Biochemist: The target is nucleoid-associated protein GX894_07260, from Bacillota.

Target sequence: MQKALQQLGKMQARMEKVQEELAEKTVTATAGGGAVTVEISGTLEVKKVTLDPETLEDREMLEDLLQAAFNEAIRKAQELSAQEMAKVAGDLKIPGLPGGLF

Starting minibinder: MSLLEKRLKKFSKKEKKVFDEAAKVFKKNGDIEDAFAKAAKLVKDNFTPVEKPRLIGGIILAVGVNSDEETRKLAEKLYLKVDKFYEKLVKNQ

Predicted complex (target, then binder):
Amino acid sequence: MQKALQQLGKMQARMEKVQEELAEKTVTATAGGGAVTVEISGTLEVKKVTLDPETLEDREMLEDLLQAAFNEAIRKAQELSAQEMAKVAGDLKIPGLPGGLF
Amino acid sequence: MSLLEKRLKKFSKKEKKVFDEAAKVFKKNGDIEDAFAKAAKLVKDNFTPVEKPRLIGGIILAVGVNSDEETRKLAEKLYLKVDKFYEKLVKNQ
């Protein structure tokens, strides 16, 4: 059981580091060929929204593009976060890591 | 019933199968890395990337249930962190 306690302690430290790093890691999603761009962190914090000024002339299109861009950004950020979390288990020298196997 | 045992009951039968096999390995040699290695082989193509953090939490619970008091308390603390992380990934709050 001393081995298990040490292993859990290492996992806790790795998880804390992953969580800190996720706040710094971002993904971007675009909609409308770049008319809307959303940058979001691995902790799901929106860092930046960029709009092509021409989209401001069509409110309904802008609303649709925003919805698409945010949903895609969230999807990408969730994938990033899950991949980074899998590294917590992967640094235990499990064959076939990184996150593709776990 | 402990917190860990209560939380394990909320997992699916498919998930619990993975945890049971990991726990068997852990009981044999007290090695969490070996338990995760067994789980990784079972999980491979059966779960999506966003589902995998939940499985990490469940394996931690299964190890904790089969551990002494000190190890179990750390497992519970770590599980709660992983559970919170999973909630942010998949649930609208």

Structural biologist: All the structures and binding effects we discuss are computed predictions, not laboratory measurements.

Biochemist: The first round makes the binder replacements P49S and T71V. Pro49 grazes target Ala82, and Thr71, in helix 5, rests on target Ala4. What happens?

Structural biologist: Predicted affinity increases, and this becomes the working design. Val71 contacts target Met1, Ala4 and Leu5, while Ser49 only brushes the target. Exchanging a hydroxyl for a methyl probably suits that nonpolar patch, though either replacement could contribute.

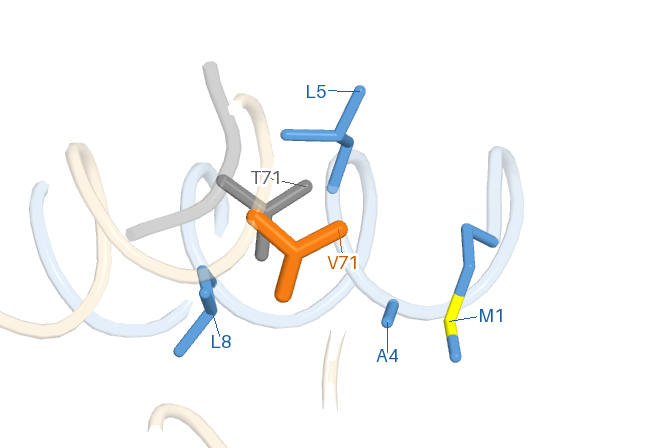
T71V beside target Met1, Ala4, Leu5 and Leu8, with the old side chain gray, the new orange and target residues blue. Throughout, dashed lines are the polar contacts of just the one model drawn; the text goes by what most predictions agree on, which may be fewer bonds.

Biochemist: Next come A40G, I56M and K81M. On the target, Ala40 touches Leu101, Ile56 in helix 4 meets Ala86 and Ala89, and Lys81 lies against Met15 and pairs with Glu16. The result?

Structural biologist: Predicted affinity increases again, so all three carry forward. Met56 reaches target Met11, Met85, Ala89 and Phe102, perhaps because its flexible chain fits between them. Gly40 makes little contact, and Met81 keeps Met15 without the salt bridge. Their contributions can't be separated.

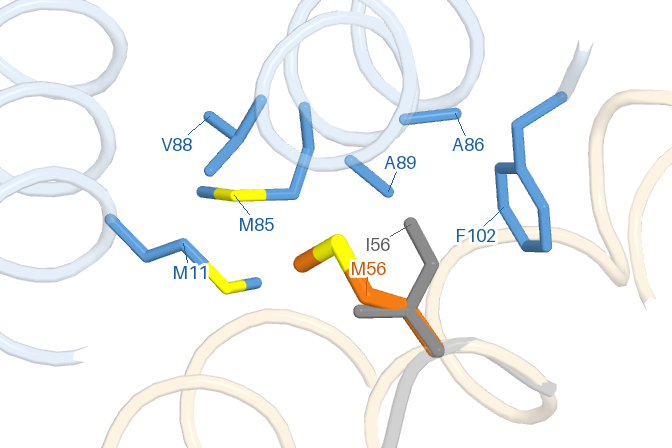
I56M among target Met11, Met85, Ala86, Val88, Ala89 and Phe102.

Biochemist: What about A37E with F85H? Ala37 skims target Leu101, while Phe85, in helix 5, sits against target Leu22, Ser81 and Met85.

Structural biologist: Predicted affinity decreases. Glu37 forms a salt bridge with target Lys93, and His85 hydrogen-bonds to target Ser81 but loses Leu22. The polar gains may not repay the lost hydrophobic packing.

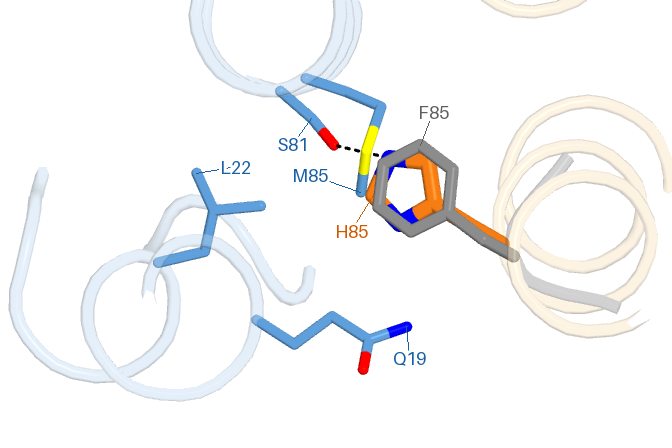
F85H with target Gln19, Leu22, Ser81 and Met85.

Biochemist: And A37M, D68E and K77F? Ala37 lightly touches target Leu101, loop residue Asp68 contacts target Met1, and Lys77 grazes target Gln12.

Structural biologist: There is a large decrease in predicted affinity. On the target, Met37 meets Lys93 and Leu101, Glu68 keeps Met1, and Phe77 contacts Gln12. Binder Leu89 loses its packing against target Gln78 and Ala82, but the contacts don't clearly explain the drop.

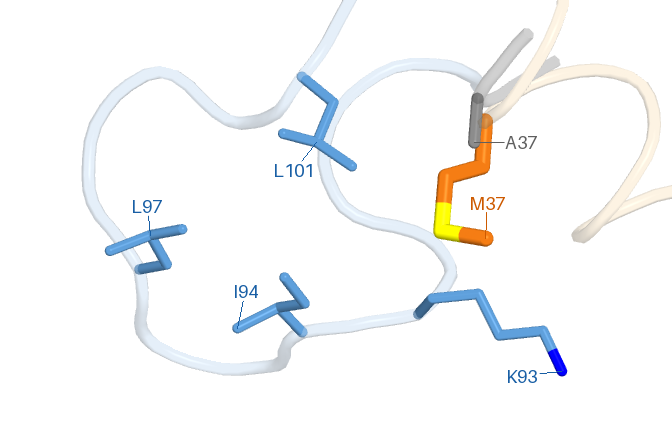
A37M near target Lys93, Ile94, Leu97 and Leu101.

Biochemist: Now P53G, L78F and L89A. On the target, Pro53 contacts Ala82 and Met85, Leu78 contacts Leu8 and Gln12, and Leu89 contacts Ala82 and Gln78, with a backbone hydrogen bond to the latter. What follows?

Structural biologist: Predicted affinity decreases sharply, and the binder has no reliable placement, so new contacts are unknown. Shrinking two packing residues while enlarging another may spoil the fit.

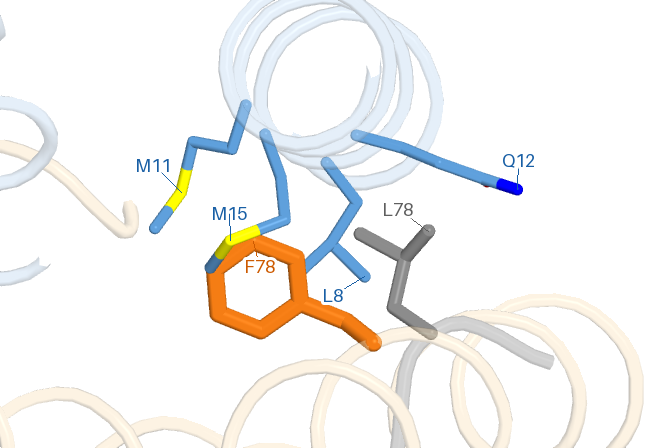
L78F with target Leu8, Met11, Gln12 and Met15.

Biochemist: How do I32V, L78V and M81P fare? Ile32, in helix 3, meets target Ala4, Gln7 and Leu8. Leu78 touches target Leu8 and Gln12, and Met81 touches target Met15.

Structural biologist: They decrease predicted affinity. Both valines keep those partners, and Val78 adds target Met15, but Pro81 only brushes Met15 and Gln19. Proline lacks a backbone NH and could distort helix 5, and the shorter valines may pack more loosely.

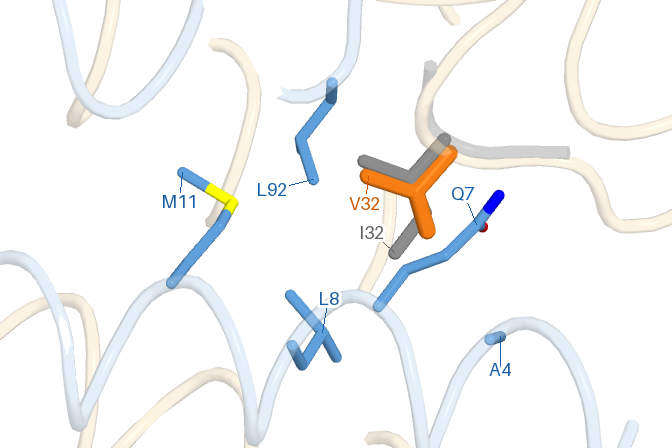
I32V beside target Ala4, Gln7, Leu8, Met11 and Leu92.

Biochemist: Take G40A, M81K and V82N. Gly40 skims target Leu101 and Phe102, while Met81 and Val82 both lie on target Met15. What changes?

Structural biologist: Predicted affinity decreases. Ala40 contacts target Phe102, Lys81 restores the salt bridge to target Glu16, and Asn82 stays on Met15. A polar amide may suit that methionine poorly, though the two reversions could also matter.

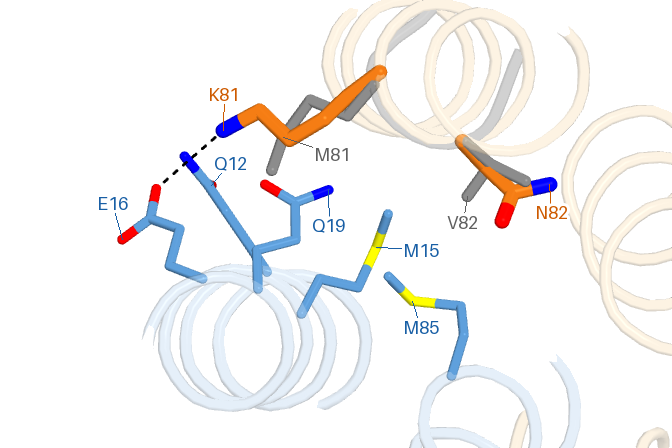
M81K and V82N facing target Gln12, Met15, Glu16, Gln19 and Met85.

Biochemist: What of G30W, D68Y and M81S? On the target, loop residue Gly30 grazes Lys3, Ala4 and Gln7, Asp68 touches Met1, and Met81 touches Met15.

Structural biologist: Predicted affinity decreases steeply, and no dependable binding arrangement emerges. Bulky rings may not fit these loops, and serine offers Met15 little surface, but that is conjecture.

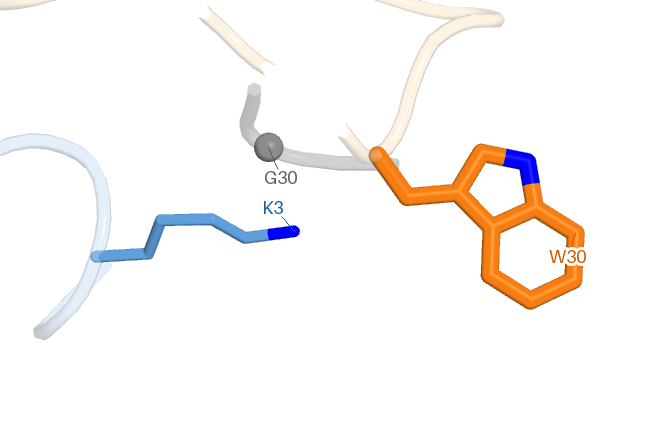
G30W near target Lys3, with the variant laid onto the earlier design's pose.

Biochemist: Then S49E, L78K and F85L? On the target, Ser49 now contacts Gln83, Leu78 meets Leu8 and Gln12, and Phe85 meets Leu22, Ser81 and Met85.

Structural biologist: The decrease in predicted affinity is large. Glu49 keeps Gln83, and Lys78 adds a hydrogen bond to Gln12. Leu85 contacts target Met15, Gln19 and Met85, giving up Leu22 and Ser81, while binder Met56 loses target Met85 and Phe102. Removing the ring and bringing charge near Leu8 could both be costly.

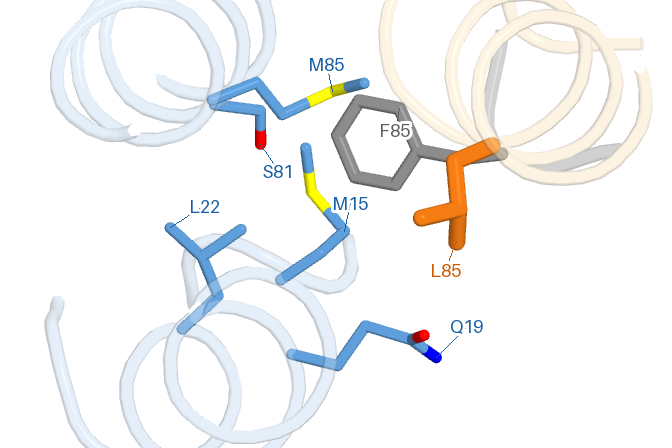
F85L with target Met15, Gln19, Leu22, Ser81 and Met85.

Biochemist: Consider V82T, L89F and N92F. Val82 touches target Met15, Leu89 holds target Gln78 and Ala82, and Asn92 skims target Leu44 and Gln78. Any effect?

Structural biologist: Predicted affinity is essentially unchanged, so the working design stays. On the target, Thr82 keeps Met15, Phe89 shifts to Thr43, and Phe92 meets Ile74 and Gln78. The new packing may simply offset what Leu89 supplied.

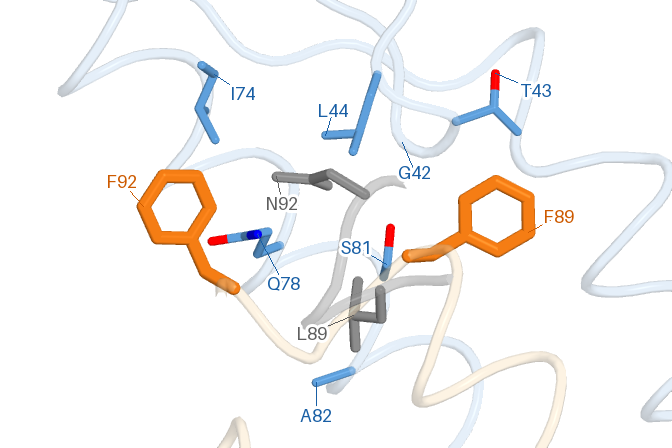
L89F and N92F near target Gly42, Thr43, Leu44, Ile74, Gln78, Ser81 and Ala82.

Biochemist: What about L55T with L78F? Leu55, in helix 4, grazes target Phe102, and Leu78 sits on target Leu8 and Gln12.

Structural biologist: Predicted affinity decreases greatly. Thr55 still grazes Phe102. Phe78 contacts target Met11, Gln12, Met15 and Val88 but leaves Leu8, and binder Met56 loses target Met11 and Ala89. The ring may crowd out Met56, although threonine could also weaken helix 4.

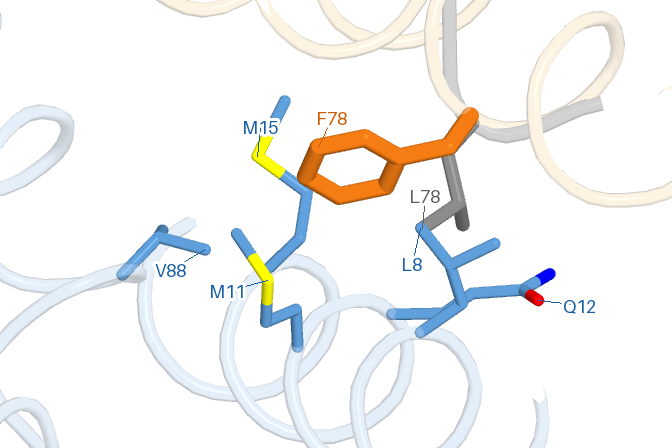
L78F among target Leu8, Met11, Gln12, Met15 and Val88.

Biochemist: In helix 3, how do E33W and F36M do? Glu33 touches target Gln7 and Leu92, and Phe36 touches target Met11, Ala89 and Phe102.

Structural biologist: They bring a large decrease in predicted affinity. Trp33 adds target Met11 and Ile94, while Met36 trades Ala89 for Ile94. Binder Met56 again loses Met11 and Ala89, so tryptophan's bulk may be rearranging the hydrophobic cluster.

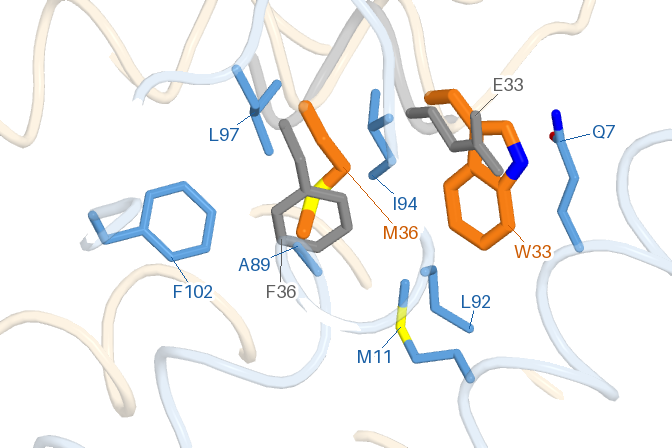
E33W and F36M with target Gln7, Met11, Ala89, Leu92, Ile94, Leu97 and Phe102.

Biochemist: And A39L with L74P? Ala39 brushes target Phe102, and Leu74, in helix 5, rests on target Leu5 and Leu8.

Structural biologist: Predicted affinity decreases. Leu39 finds no consistent partner. Pro74 keeps both leucines, but further along its helix, Leu78 loses target Leu8 and Val82 loses target Met15. Proline probably disturbs that helix, and new salt bridges from binder Glu33 to target Lys10 and Arg14 apparently don't compensate.

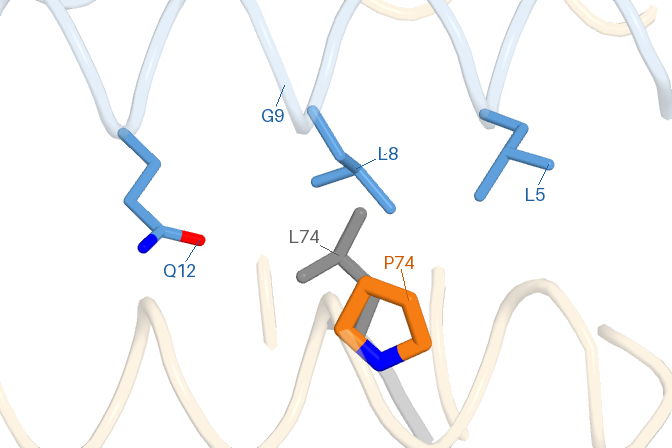
L74P beside target Leu5, Leu8, Gly9 and Gln12.

Biochemist: Next are E33A, S49T and M81R. On the target, Glu33 contacts Gln7 and Leu92, Ser49 contacts Gln83, and Met81 contacts Met15. The outcome?

Structural biologist: Predicted affinity increases, making this the working design. Ala33 meets target Leu92 and Lys93, and Thr49 keeps Gln83. Arg81 lies along target Met15, forms a salt bridge with Glu16 and hydrogen-bonds to Gln19. Arginine plausibly combines packing with polar bonding, including a bond lysine didn't make, but the round doesn't isolate it.

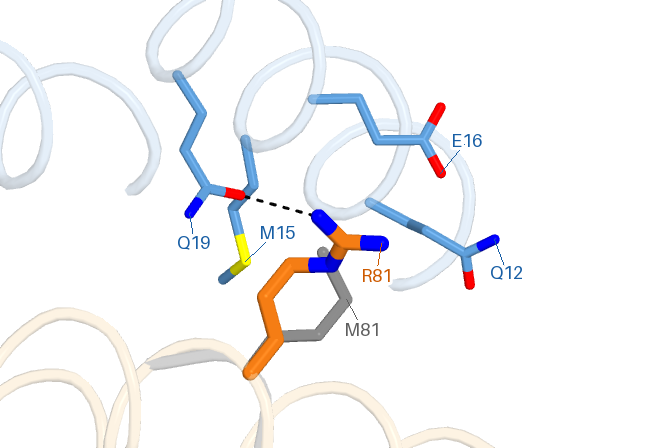
M81R facing target Gln12, Met15, Glu16 and Gln19.

Biochemist: What do G30W and V71Y do? Gly30 skims target Lys3, Ala4 and Gln7, and Val71 sits against target Met1, Ala4 and Leu5.

Structural biologist: Predicted affinity decreases sharply, with the binder's position left uncertain. Both rounds containing Trp30 end this way, suggesting the loop needs glycine's size or flexibility. Tyr71 may also be too bulky.

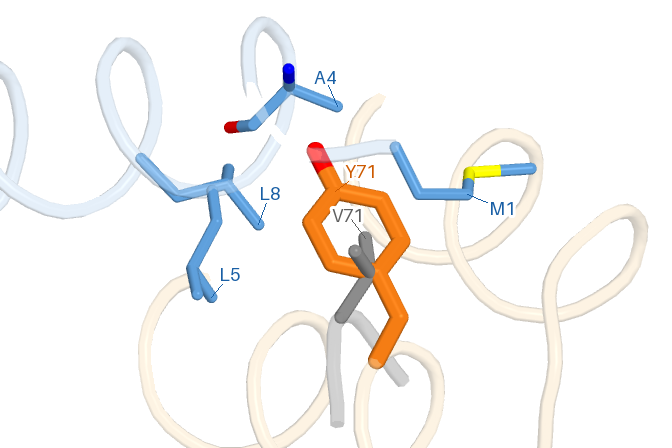
V71Y near target Met1, Ala4, Leu5 and Leu8, with the variant laid onto the earlier design's pose.

Biochemist: How about F36M with V50I? Phe36 contacts target Met11, Ala89 and Phe102, and Val50, in helix 4, contacts target Gln78 and Glu79.

Structural biologist: Predicted affinity holds about level, and neither is kept. Both new residues retain the same partners. Methionine seems tolerable at 36, which points toward Trp33 as the earlier problem, although the surrounding sequence differs.

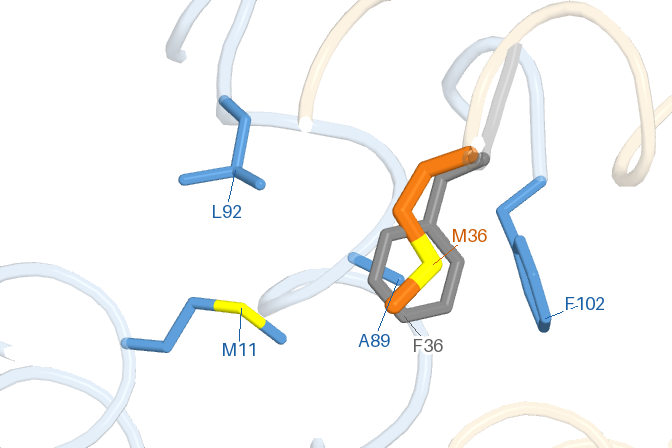
F36M among target Met11, Ala89, Leu92 and Phe102.

Biochemist: And L74M, K77N and F85R? On the target, Leu74 touches Leu5 and Leu8, Lys77 grazes Gln12, and Phe85 now meets Gln19, Leu22, Ser81 and Met85.

Structural biologist: Predicted affinity decreases. Met74 adds target Gln12, Asn77 has no stable contact, and Arg85 keeps only Gln19. Binder Tyr86 gains hydrogen bonds to target Ser81, but Arg81 loses its bond to Gln19. Losing the phenyl ring is a likely cost, as every round replacing it lowers predicted affinity.

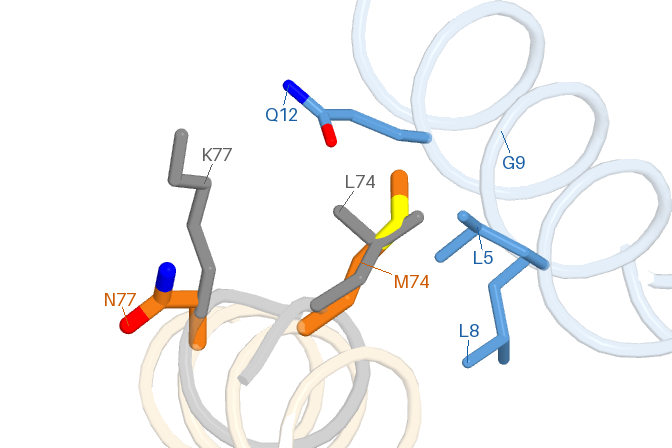
L74M and K77N beside target Leu5, Leu8, Gly9 and Gln12.

Biochemist: Which design comes out best overall?

Structural biologist: The working design from round fourteen, carrying E33A, A40G, P49T, I56M, T71V and K81R relative to the start. Its predicted affinity is far higher, and its interface is modelled with confidence.

Final sequence: MSLLEKRLKKFSKKEKKVFDEAAKVFKKNGDIADAFAKAGKLVKDNFTTVEKPRLMGGIILAVGVNSDEEVRKLAEKLYLRVDKFYEKLVKNQ

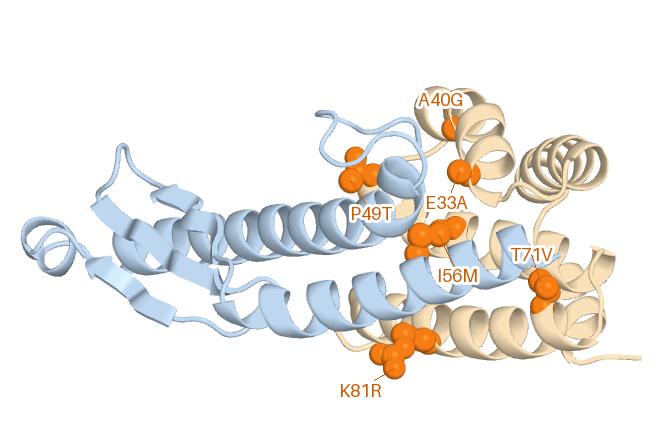
The whole final complex, with the target pale blue, the binder pale orange and side chains that differ from the start as orange spheres.

Biochemist: So what does this target want from a binder?

Structural biologist: The predictions favor a well-fitted hydrophobic face. Aliphatic binder residues Ile32, Val71, Leu74 and Leu78 cover the target's N-terminal stretch around Ala4, Leu5 and Leu8. Flexible Met56 and either phenylalanine or methionine at 36 meet target Met11, Ala89 and Phe102. Binder Pro53 fits against target Ala82 and Met85, and Phe85 spans target Leu22 and Met85.

Polar bonds appear most useful alongside that packing, as with binder Arg81 reaching across target Met15 to Glu16 and Gln19, or binder Asp31 pairing with target Lys3.

Since replacements always come in groups, individual preferences remain inferences. Still, the predictions favor keeping binder positions 30 and 33 small, and avoiding large rings at 71 and 78, proline within helix 5, and the loss of Phe85.